The target is the dipeptidase PepE from Enterobacteriaceae.

Target sequence: MELLLLSNSTLPGKAWLEHALPLIANQLNGRRSAVFIPFAGVTQTWDEYTDKTAEVLAPLGINVTGIHRVADPLAAIEKAEIIIVGGGNTFQLLKESRERGLLAPMADRVKRGALYIGWSARSERAHV

Starting nanobody, numbered sequentially along the chain: QVQLQESGGGLVQAGGSLRLSCAASGITVSSVILAWYRQTPGKQRERIAIIFRGGETFYVDSVKGRFTISRDDAKNTMYLQMNSLIPEDTAVYYCNLARLRGDTTETFWGRGTQVTVSS

Here is the predicted structure of the unmutated complex.
Amino acid sequence: MELLLLSNSTLPGKAWLEHALPLIANQLNGRRSAVFIPFAGVTQTWDEYTDKTAEVLAPLGINVTGIHRVADPLAAIEKAEIIIVGGGNTFQLLKESRERGLLAPMADRVKRGALYIGWSARSERAHV
Amino acid sequence: QVQLQESGGGLVQAGGSLRLSCAASGITVSSVILAWYRQTPGKQRERIAIIFRGGETFYVDSVKGRFTISRDDAKNTMYLQMNSLIPEDTAVYYCNLARLRGDTTETFWGRGTQVTVSS
């Protein structure tokens, strides 16, 4: 099980997720395909959140697909090498994820070697 | 505006060395994330080396210990020192710059330079 848990998505003097990029690079081990779980997002659309995440991770050679955009989310999770959960409203995240049946499949995929990356809601409020 | 010029590619014997350069204009190399990618025909472009603003470097396993990414801020140039070359290193090599601003990311690519390693 490989986990990267970030207490903040932004640090002072750095761009969004910039501090995390070296940490992610260190744990990639050749992984390139990621699914992104945007459901915690409340300050932007899920599409905007997904697009910004894909943009910032592109320098690492990571392809990001928003789970809300795919026809078969369970198949996408099964094939993913990386599972990324964006921070924000935790109740909305859990509600949407549970209603779509994603919780157990994501947990199982991480137990089978996918890299998990997550950040907290506090990071959205820390930016100026 | 932002322009990237790779140089230093060519033909080299196995076991040899090359130094690739990526000269930048319109952007300061110390302010961005820098990377080298390579691509062989029919395959996806692969990031092989990266250097972050803080100086942290990372390499894929196939080049680790043989290749070194670096930058020269005075010349506004990134380098890839390639040692102990093998035929499998034959590819087009691209420099890549990423500028992070707030929650946006801009990326810039060079035109590529061919490296051919003969056995």
């Amino acid at each position: 099980m490989e986990l990267l848990l970030l207490s903040n998505s932004t640090l002072p003097g750095k761009a969004w997720l910039e501090h995390a990029l070296p940490l992610i690079a260190n744990q990639l081990n050749g992984r390139r395909s990621a699914v992104f779980i945007p459901f915690a997002g409340v300050t932007q659309t899920w599409d905007e959140y997904t697009d910004k995440t894909a943009e910032v991770l592109a320098p690492l050679g990571i392809n990001v697909t928003g789970i809300h955009r795919v026809a078969d989310p369970l198949a996408a999770i099964e094939k993913a090498e990386i599972i990324i959960v964006g921070g924000g409203n935790t109740f909305q995240l859990l509600k949407e994820s549970r209603e779509r049946g994603l919780l157990a499949p994501m947990a199982d995929r991480v137990k089978r070697g996918a890299l998990y990356i997550g950040w907290s809601a506090r990071s959205e409020r820390a930016h100026v | 505006q932002v322009q990237l010029q790779e140089s230093g590619g060519g033909l080299v014997q196995a076991g040899g060395s090359l130094r690739l350069s990526c000269a930048a204009s319109g952007i300061t190399v110390s302010s961005v994330i820098l990377a080298w990618y390579r691509q062989t025909p029919g395959k996806q472009r692969e990031r092989i080396a990266i250097i972050f603003r803080g100086g942290e470097t990372f390499y894929v396993d196939s080049v680790k210990g043989r290749f070194t990414i670096s930058r020269d801020d005075a010349k506004n140039t990134m380098y890839l020192q390639m040692n102990s070359l093998i035929p499998e290193d034959t590819a087009v090599y691209y420099c890549n710059l990423a500028r992070l601003r707030g929650d946006t990311t801009e990326t810039f690519w060079g035109r590529g330079t061919q490296v051919t390693v003969s056995s």

Every structure and binding outcome here is a prediction from a modelled complex, and none has been measured.

What happens when the nanobody takes Phe52→Tyr/Gly102→Leu/Asp103→Glu? The prediction is a large loss. In the starting design, Phe52 in CDR2 lies against the target's Leu21, Pro22, Ala25 and Leu60. In CDR3, Gly102 makes a backbone hydrogen bond with the target's Trp16, and Asp103 forms a salt bridge with its Lys52. The mutant cannot be placed reliably, so its contacts are unknown. A hydroxyl may suit that nonpolar patch poorly, but any of the changes could be responsible.

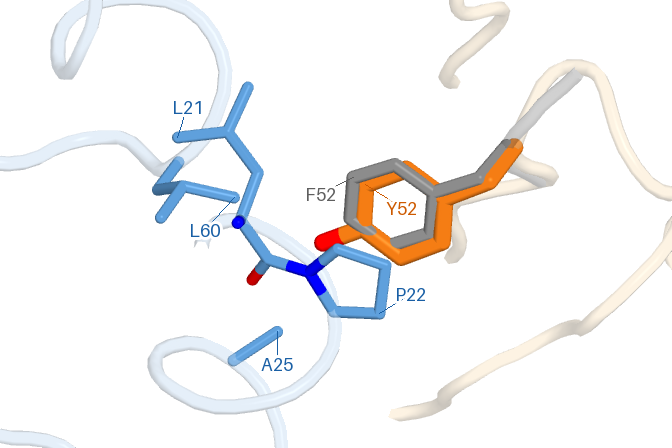
Phe52→Tyr overlaid on the earlier pose near Leu21, Pro22, Ala25 and Leu60, with the old side chain gray, the new one orange and target residues blue. Here and below, any dashes link polar atoms that lie close in one sampled model; the text counts only contacts that most of the models share.

How does Ile50→Val/Phe52→Tyr/Leu100→Phe/Asp103→Glu fare? It is predicted to be severely damaging. The binder's Ile50 only grazes the target's Pro59 and Leu60, while Leu100 in CDR3 nestles against Ala15, Glu18 and Val56, where a rigid ring might not fit. No dependable pose emerges, and since Tyr52 and Glu103 recur together, their effects remain entangled.

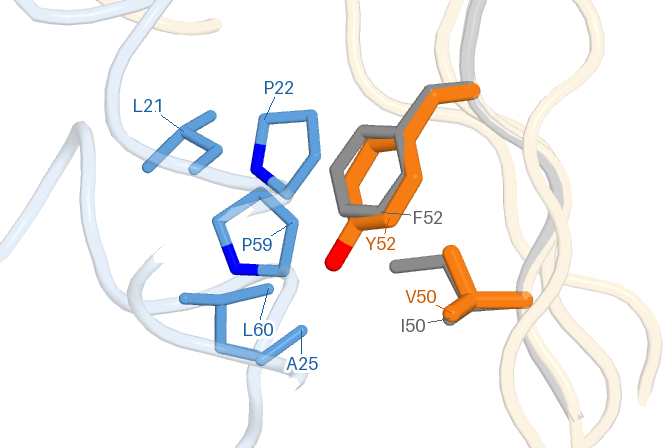
Phe52→Tyr and Ile50→Val overlaid on the earlier pose near the target's Leu21, Pro22, Ala25, Pro59 and Leu60.

What about Glu56→Asp/Leu100→Ile/Asp103→Asn? This mutant comes out far behind in the prediction, with no settled pose. The changes look mild, yet they shorten the CDR2 side chain resting on the target's Pro22, move the branch point at binder position 100, and remove the charge paired with the target's Lys52. Similar chemistry need not mean a similar fit.

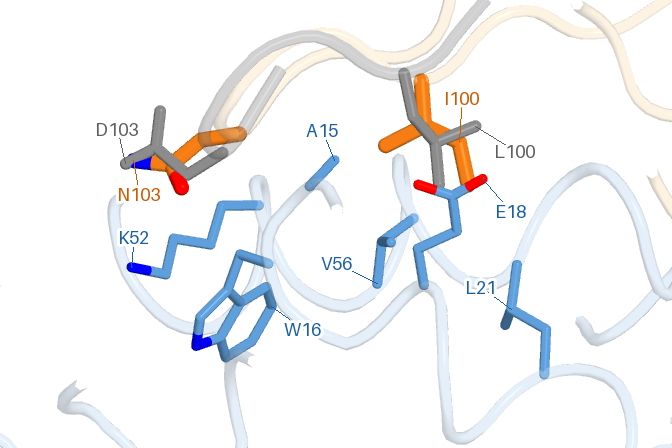
Leu100→Ile and Asp103→Asn with the target's Ala15, Trp16, Glu18, Leu21, Lys52 and Val56.

Where does Ile50→Leu/Asp103→Lys lead? It brings a predicted loss. The binder's Asp103 lay against the target's Trp16 and paired with Lys52, so a lysine there could meet repulsion. That remains an inference, because the mutant's placement is uncertain and Ile50, at the edge of the contact, changes too.

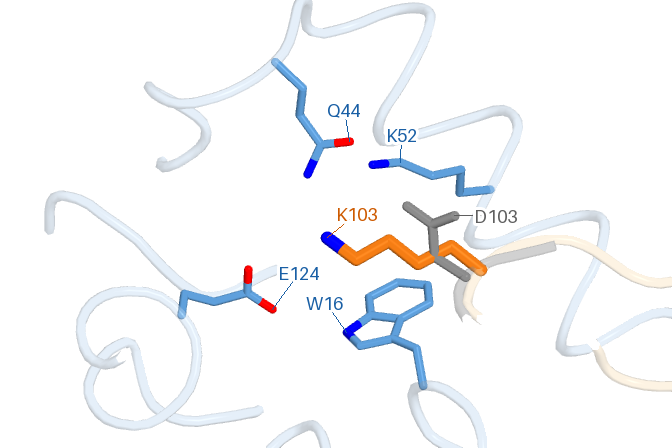
Asp103→Lys with the target's Trp16, Gln44, Lys52 and Glu124.

And if the changes are Asp103→Glu/Thr105→Ile, both in CDR3? The pair is predicted to be damaging. Glu103 keeps the contact with the target's Trp16 and the salt bridge to Lys52. Ile105 touches Glu55, as threonine did, and also reaches Pro59, while the binder's framework Arg47 gains a hydrogen bond to the backbone of the target's Leu60. These contacts do not explain the loss.

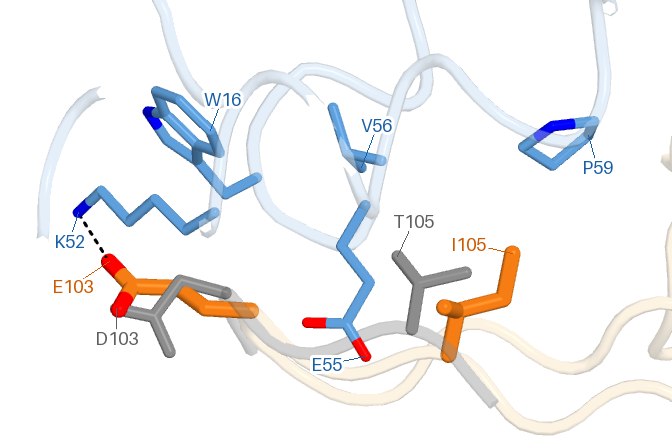
Asp103→Glu and Thr105→Ile with the target's Trp16, Lys52, Glu55, Val56 and Pro59.

How does CDR2 respond to Glu56→Arg/Phe58→Tyr? A heavy loss is predicted. Both original side chains rest on the target's Pro22, and Phe58 extends along that helix to Ala25 and Asn26. The reversed charge or the added hydroxyl might disturb this packing, but the model finds no trustworthy arrangement to tell us which.

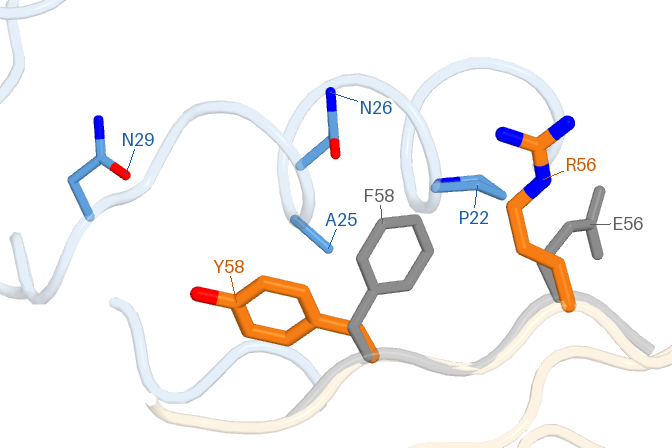
Phe58→Tyr and Glu56→Arg overlaid on the earlier pose near the target's Pro22, Ala25, Asn26 and Asn29.

What follows from Phe52→Ala/Phe58→Val? The mutant falls far behind in the prediction and has no clear position on the target. Together the two rings covered the target's helix from Leu21 to Asn26, and small side chains probably leave much of that surface bare. The starting sequence is still the working design.

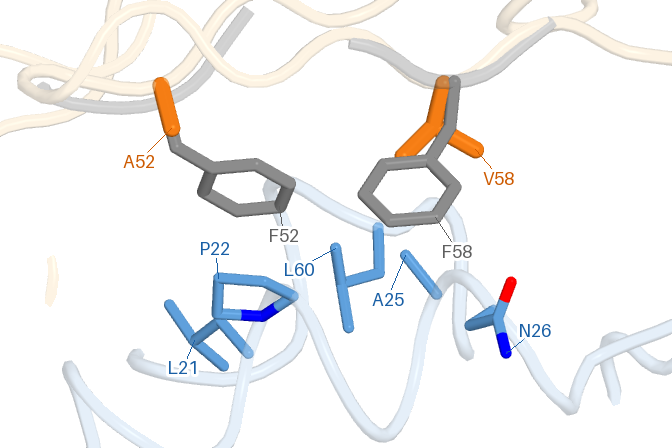
Phe58→Val and Phe52→Ala overlaid on the earlier pose near the target's Leu21, Pro22, Ala25, Asn26 and Leu60.

What does Phe58→Trp/Thr104→Asn do? It is predicted to be tolerated, with no real change. Trp58 gives up the target's Pro22 but keeps Ala25 and Asn26 and hydrogen-bonds to the Ala25 backbone. Asn104, like threonine, only brushes Glu55. Elsewhere, the binder's Ile33, Arg47 and Thr105 gain contacts, while Gly102 loses its bond to the target's Trp16 and Asp103 its salt bridge. Gains and losses may cancel, and neither change is kept.

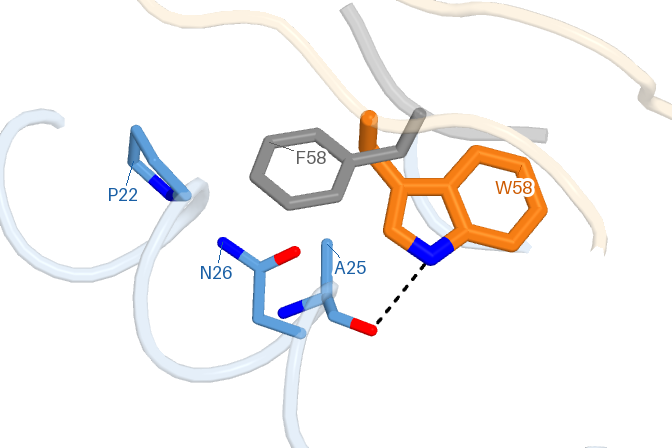
Phe58→Trp with the target's Pro22, Ala25 and Asn26.

What should we expect of Gly54→Glu/Gly102→Asp/Thr104→Gly? This mutant is predicted to be advantageous and becomes the working design. Binder position 54 in CDR2, previously without a lasting contact, now forms a salt bridge with the target's Lys14. Asp102 trades the backbone bond to Trp16 for a light touch on Lys14, Ala15 and Trp16, and Gly104 still just skims Glu55.

The binder's Asp103 lets go of the target's Trp16 and Lys52, so that salt bridge appears dispensable. Meanwhile, the binder's Ile33 and Leu100 settle on the target's Pro59, and Arg47 bonds to the Leu60 backbone. The new charge pair and this packing are plausible sources of the gain, though no change is tested alone.

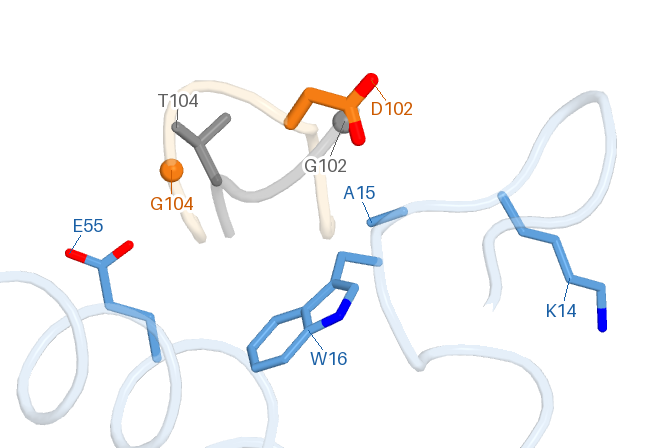
Gly102→Asp and Thr104→Gly with the target's Lys14, Ala15, Trp16 and Glu55.

From this design, what comes of Ile33→Met/Phe52→Met/Phe58→Tyr? The predicted loss is large, and no reliable complex forms in the model. Ile33 in CDR1 had been resting on the target's Pro59, and the two phenylalanines on the helix around Pro22. Methionine is nonpolar but flexible, and may not reproduce the firm shape of a branched chain or a flat ring. Tyr58 could also contribute.

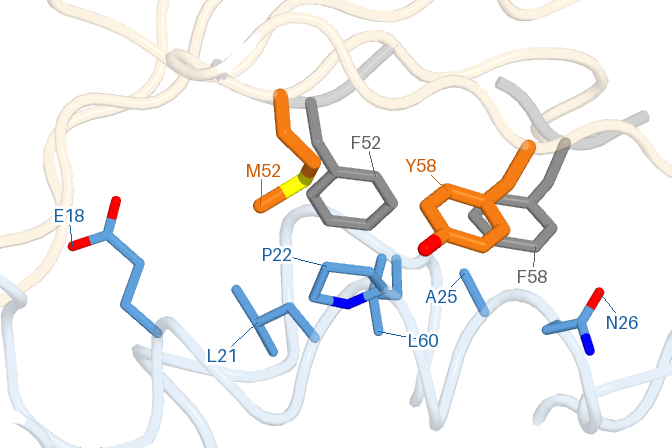
Phe52→Met and Phe58→Tyr with the target's Glu18, Leu21, Pro22, Ala25, Asn26 and Leu60.

How about Phe52→Lys/Gly104→Thr? This pair is predicted to be highly damaging, and its pose is unresolved. Thr104 merely restores a starting residue at the fringe of the interface, so suspicion falls on binder position 52. A charge against the target's Leu21, Pro22, Ala25 and Leu60 would give up water with no obvious partner in return.

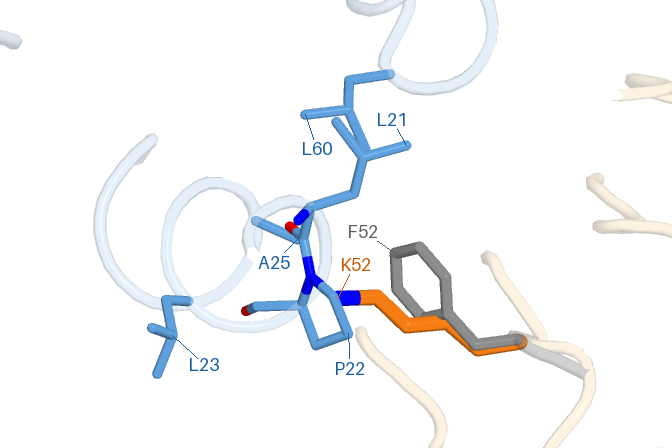
Phe52→Lys overlaid on the earlier pose near the target's Leu21, Pro22, Leu23, Ala25 and Leu60.

What is the effect of Arg101→Phe/Gly104→Asn? The prediction is essentially level, so the changes are tolerated but not adopted. Before and after, these CDR3 positions make only glancing contact with the target's Ala15 and Glu55, respectively, which probably explains their latitude. The binder's Thr105 exchanges its packing on Glu55 for a hydrogen bond from its own backbone.

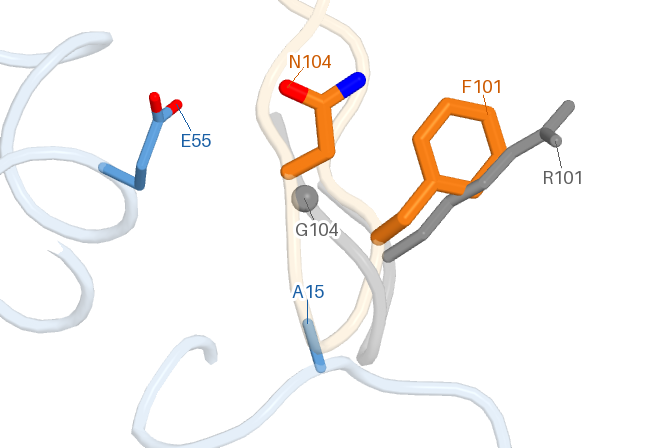
Arg101→Phe and Gly104→Asn with the target's Ala15 and Glu55.

What happens with Phe52→Asn/Arg53→Asn/Glu54→Asp/Asp102→Thr? It comes out far behind in the prediction, without a credible pose. The binder loses the Phe52 ring, along with the arginine that paired with the target's Glu18 and hydrogen-bonded to the Gly13 backbone. The acid reaching Lys14 is shortened, and the lightly engaged Asp102 loses its charge. The result fits a need for Phe52 without isolating it.

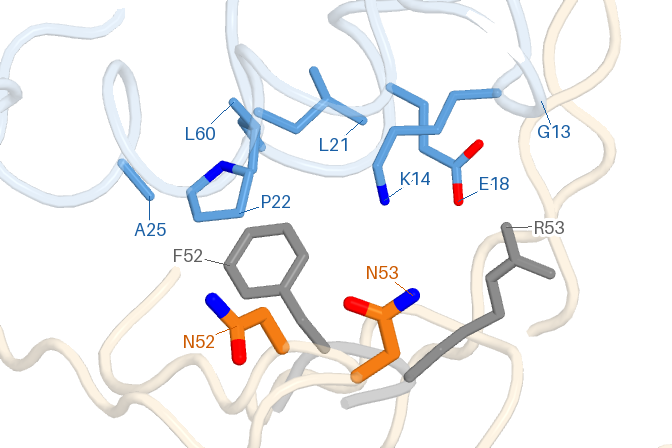
Phe52→Asn and Arg53→Asn with the target's Gly13, Lys14, Glu18, Leu21, Pro22, Ala25 and Leu60.

Where does Leu34→Ala/Thr57→Lys/Thr105→Leu/Glu106→Leu take us? It gives a predicted gain, and all four changes enter the working design. The binder's Thr105 had leaned on the target's Glu55 and bonded to its backbone, whereas Leu105 rests on Pro59, whose ring suits a nonpolar partner. Binder positions 34, 57 and 106 have no sustained target contact before or after, and the framework's Arg45 loses a backbone bond to the target's Arg32. Leu105 is the visible candidate, but indirect effects are possible, and Ile105 also reached Pro59 in a mutant that fell behind.

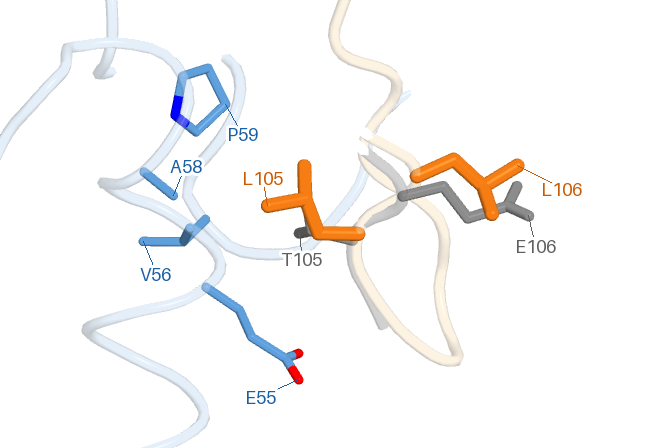
Thr105→Leu and Glu106→Leu with the target's Glu55, Val56, Ala58 and Pro59.

How does the design take Ile50→Val/Leu100→Trp/Leu105→Arg? A steep loss is predicted, and the model cannot seat the mutant with any certainty. The binder's Leu100 had fitted against the target's Glu18, Val56 and Pro59, with Leu105 also on Pro59 and Ile50 just brushing it. Tryptophan may crowd this spot, and arginine puts a charge where a nonpolar side chain had served.

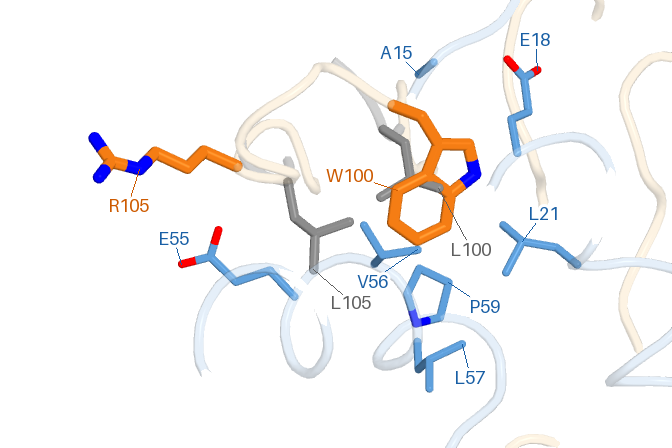
Leu100→Trp and Leu105→Arg with the target's Ala15, Glu18, Leu21, Glu55, Val56, Leu57 and Pro59.

What of Val32→Ala/Leu105→Thr/Thr107→Asn? This mutant comes out behind in the prediction. Thr105 regains its packing and hydrogen bond at the target's Glu55 but leaves Pro59. Binder position 32 stays clear of the target, Asn107 grazes Ala58, and Leu100 adds a contact with Leu21. The reversal supports leucine at position 105, although two other changes accompany it.

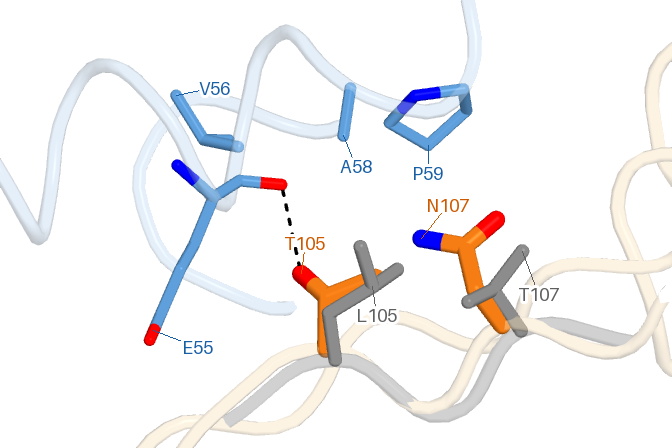
Leu105→Thr and Thr107→Asn with the target's Glu55, Val56, Ala58 and Pro59.

What results from Phe58→Leu/Leu100→Thr? The combination is predicted to be very damaging and yields no convincing pose. The binder loses the ring covering the target's Pro22, Ala25 and Asn26, and a shorter, polar side chain replaces the leucine against Glu18, Val56 and Pro59. Poorer filling at either site could account for it.

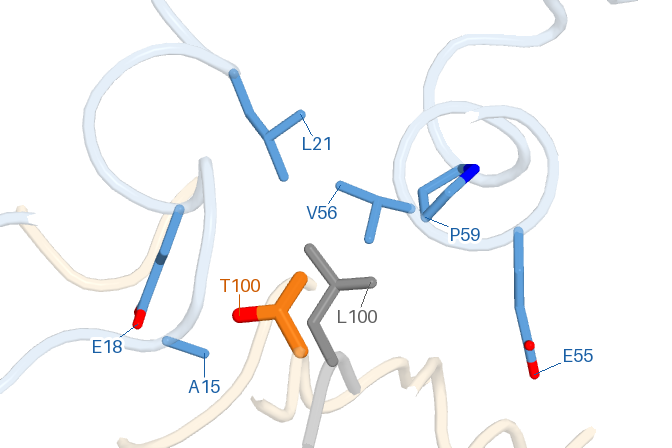
Leu100→Thr with the target's Ala15, Glu18, Leu21, Glu55, Val56 and Pro59.

And how does Arg53→Pro/Thr107→Asn turn out? It comes out ahead in the prediction, and both changes are kept. The binder's Arg53 had a salt bridge with the target's Glu18 and a hydrogen bond to the Gly13 backbone, but it also sat near the positively charged Lys14. Pro53 makes no lasting target contact, nor does position 107 before or after, while Leu105 adds packing on Glu55. Relief of repulsion, or a stiffer CDR2 loop, may outweigh the lost bonds, though a role for Asn107 cannot be excluded.

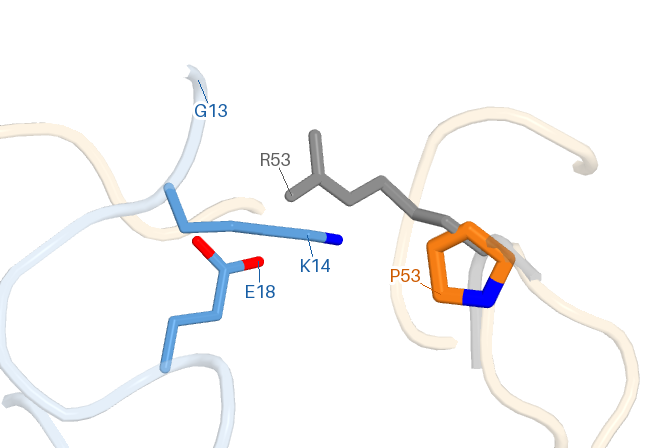
Arg53→Pro with the target's Gly13, Lys14 and Glu18.

This is the best design overall, far ahead of the start in the prediction and with a confidently modelled interface. It carries Leu34→Ala/Arg53→Pro/Gly54→Glu/Thr57→Lys/Gly102→Asp/Thr104→Gly/Thr105→Leu/Glu106→Leu/Thr107→Asn.

Its sequence is: QVQLQESGGGLVQAGGSLRLSCAASGITVSSVIAAWYRQTPGKQRERIAIIFPEGEKFYVDSVKGRFTISRDDAKNTMYLQMNSLIPEDTAVYYCNLARLRDDGLLNFWGRGTQVTVSS

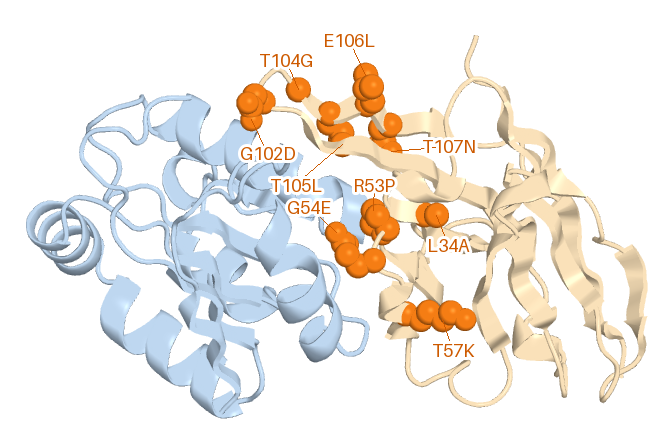
The whole final complex, with the target pale blue, the binder pale orange and side chains that differ from the start as orange spheres.

So what does PepE want from a binder? The predictions favor close nonpolar packing on two neighboring helices. On the one bearing the target's Leu21, Pro22, Ala25 and Asn26, they favor phenylalanine at binder position 52 and phenylalanine, or possibly tryptophan, at 58, with Glu56 alongside. Around the target's Val56 and Pro59, they favor the binder's Ile33, Ala98, Leu100 and Leu105. The framework's Tyr37 and Arg47 add hydrogen bonds to the target backbone at Gly61 and Leu60, and its Gln44 makes a backbone bond with the target's Arg32.

Near the target's Lys14, the predictions favor an acid at binder position 54 and appear to prefer no positive charge at 53. The starting salt bridges to the target's Glu18 and Lys52 can be given up, and binder positions 101 and 104 allow some variety. What to avoid is replacing the binder's Phe52 or Leu100, or shrinking Phe58 or giving it a hydroxyl. Every mutant that does so suffers a large predicted loss, although each carries other changes as well.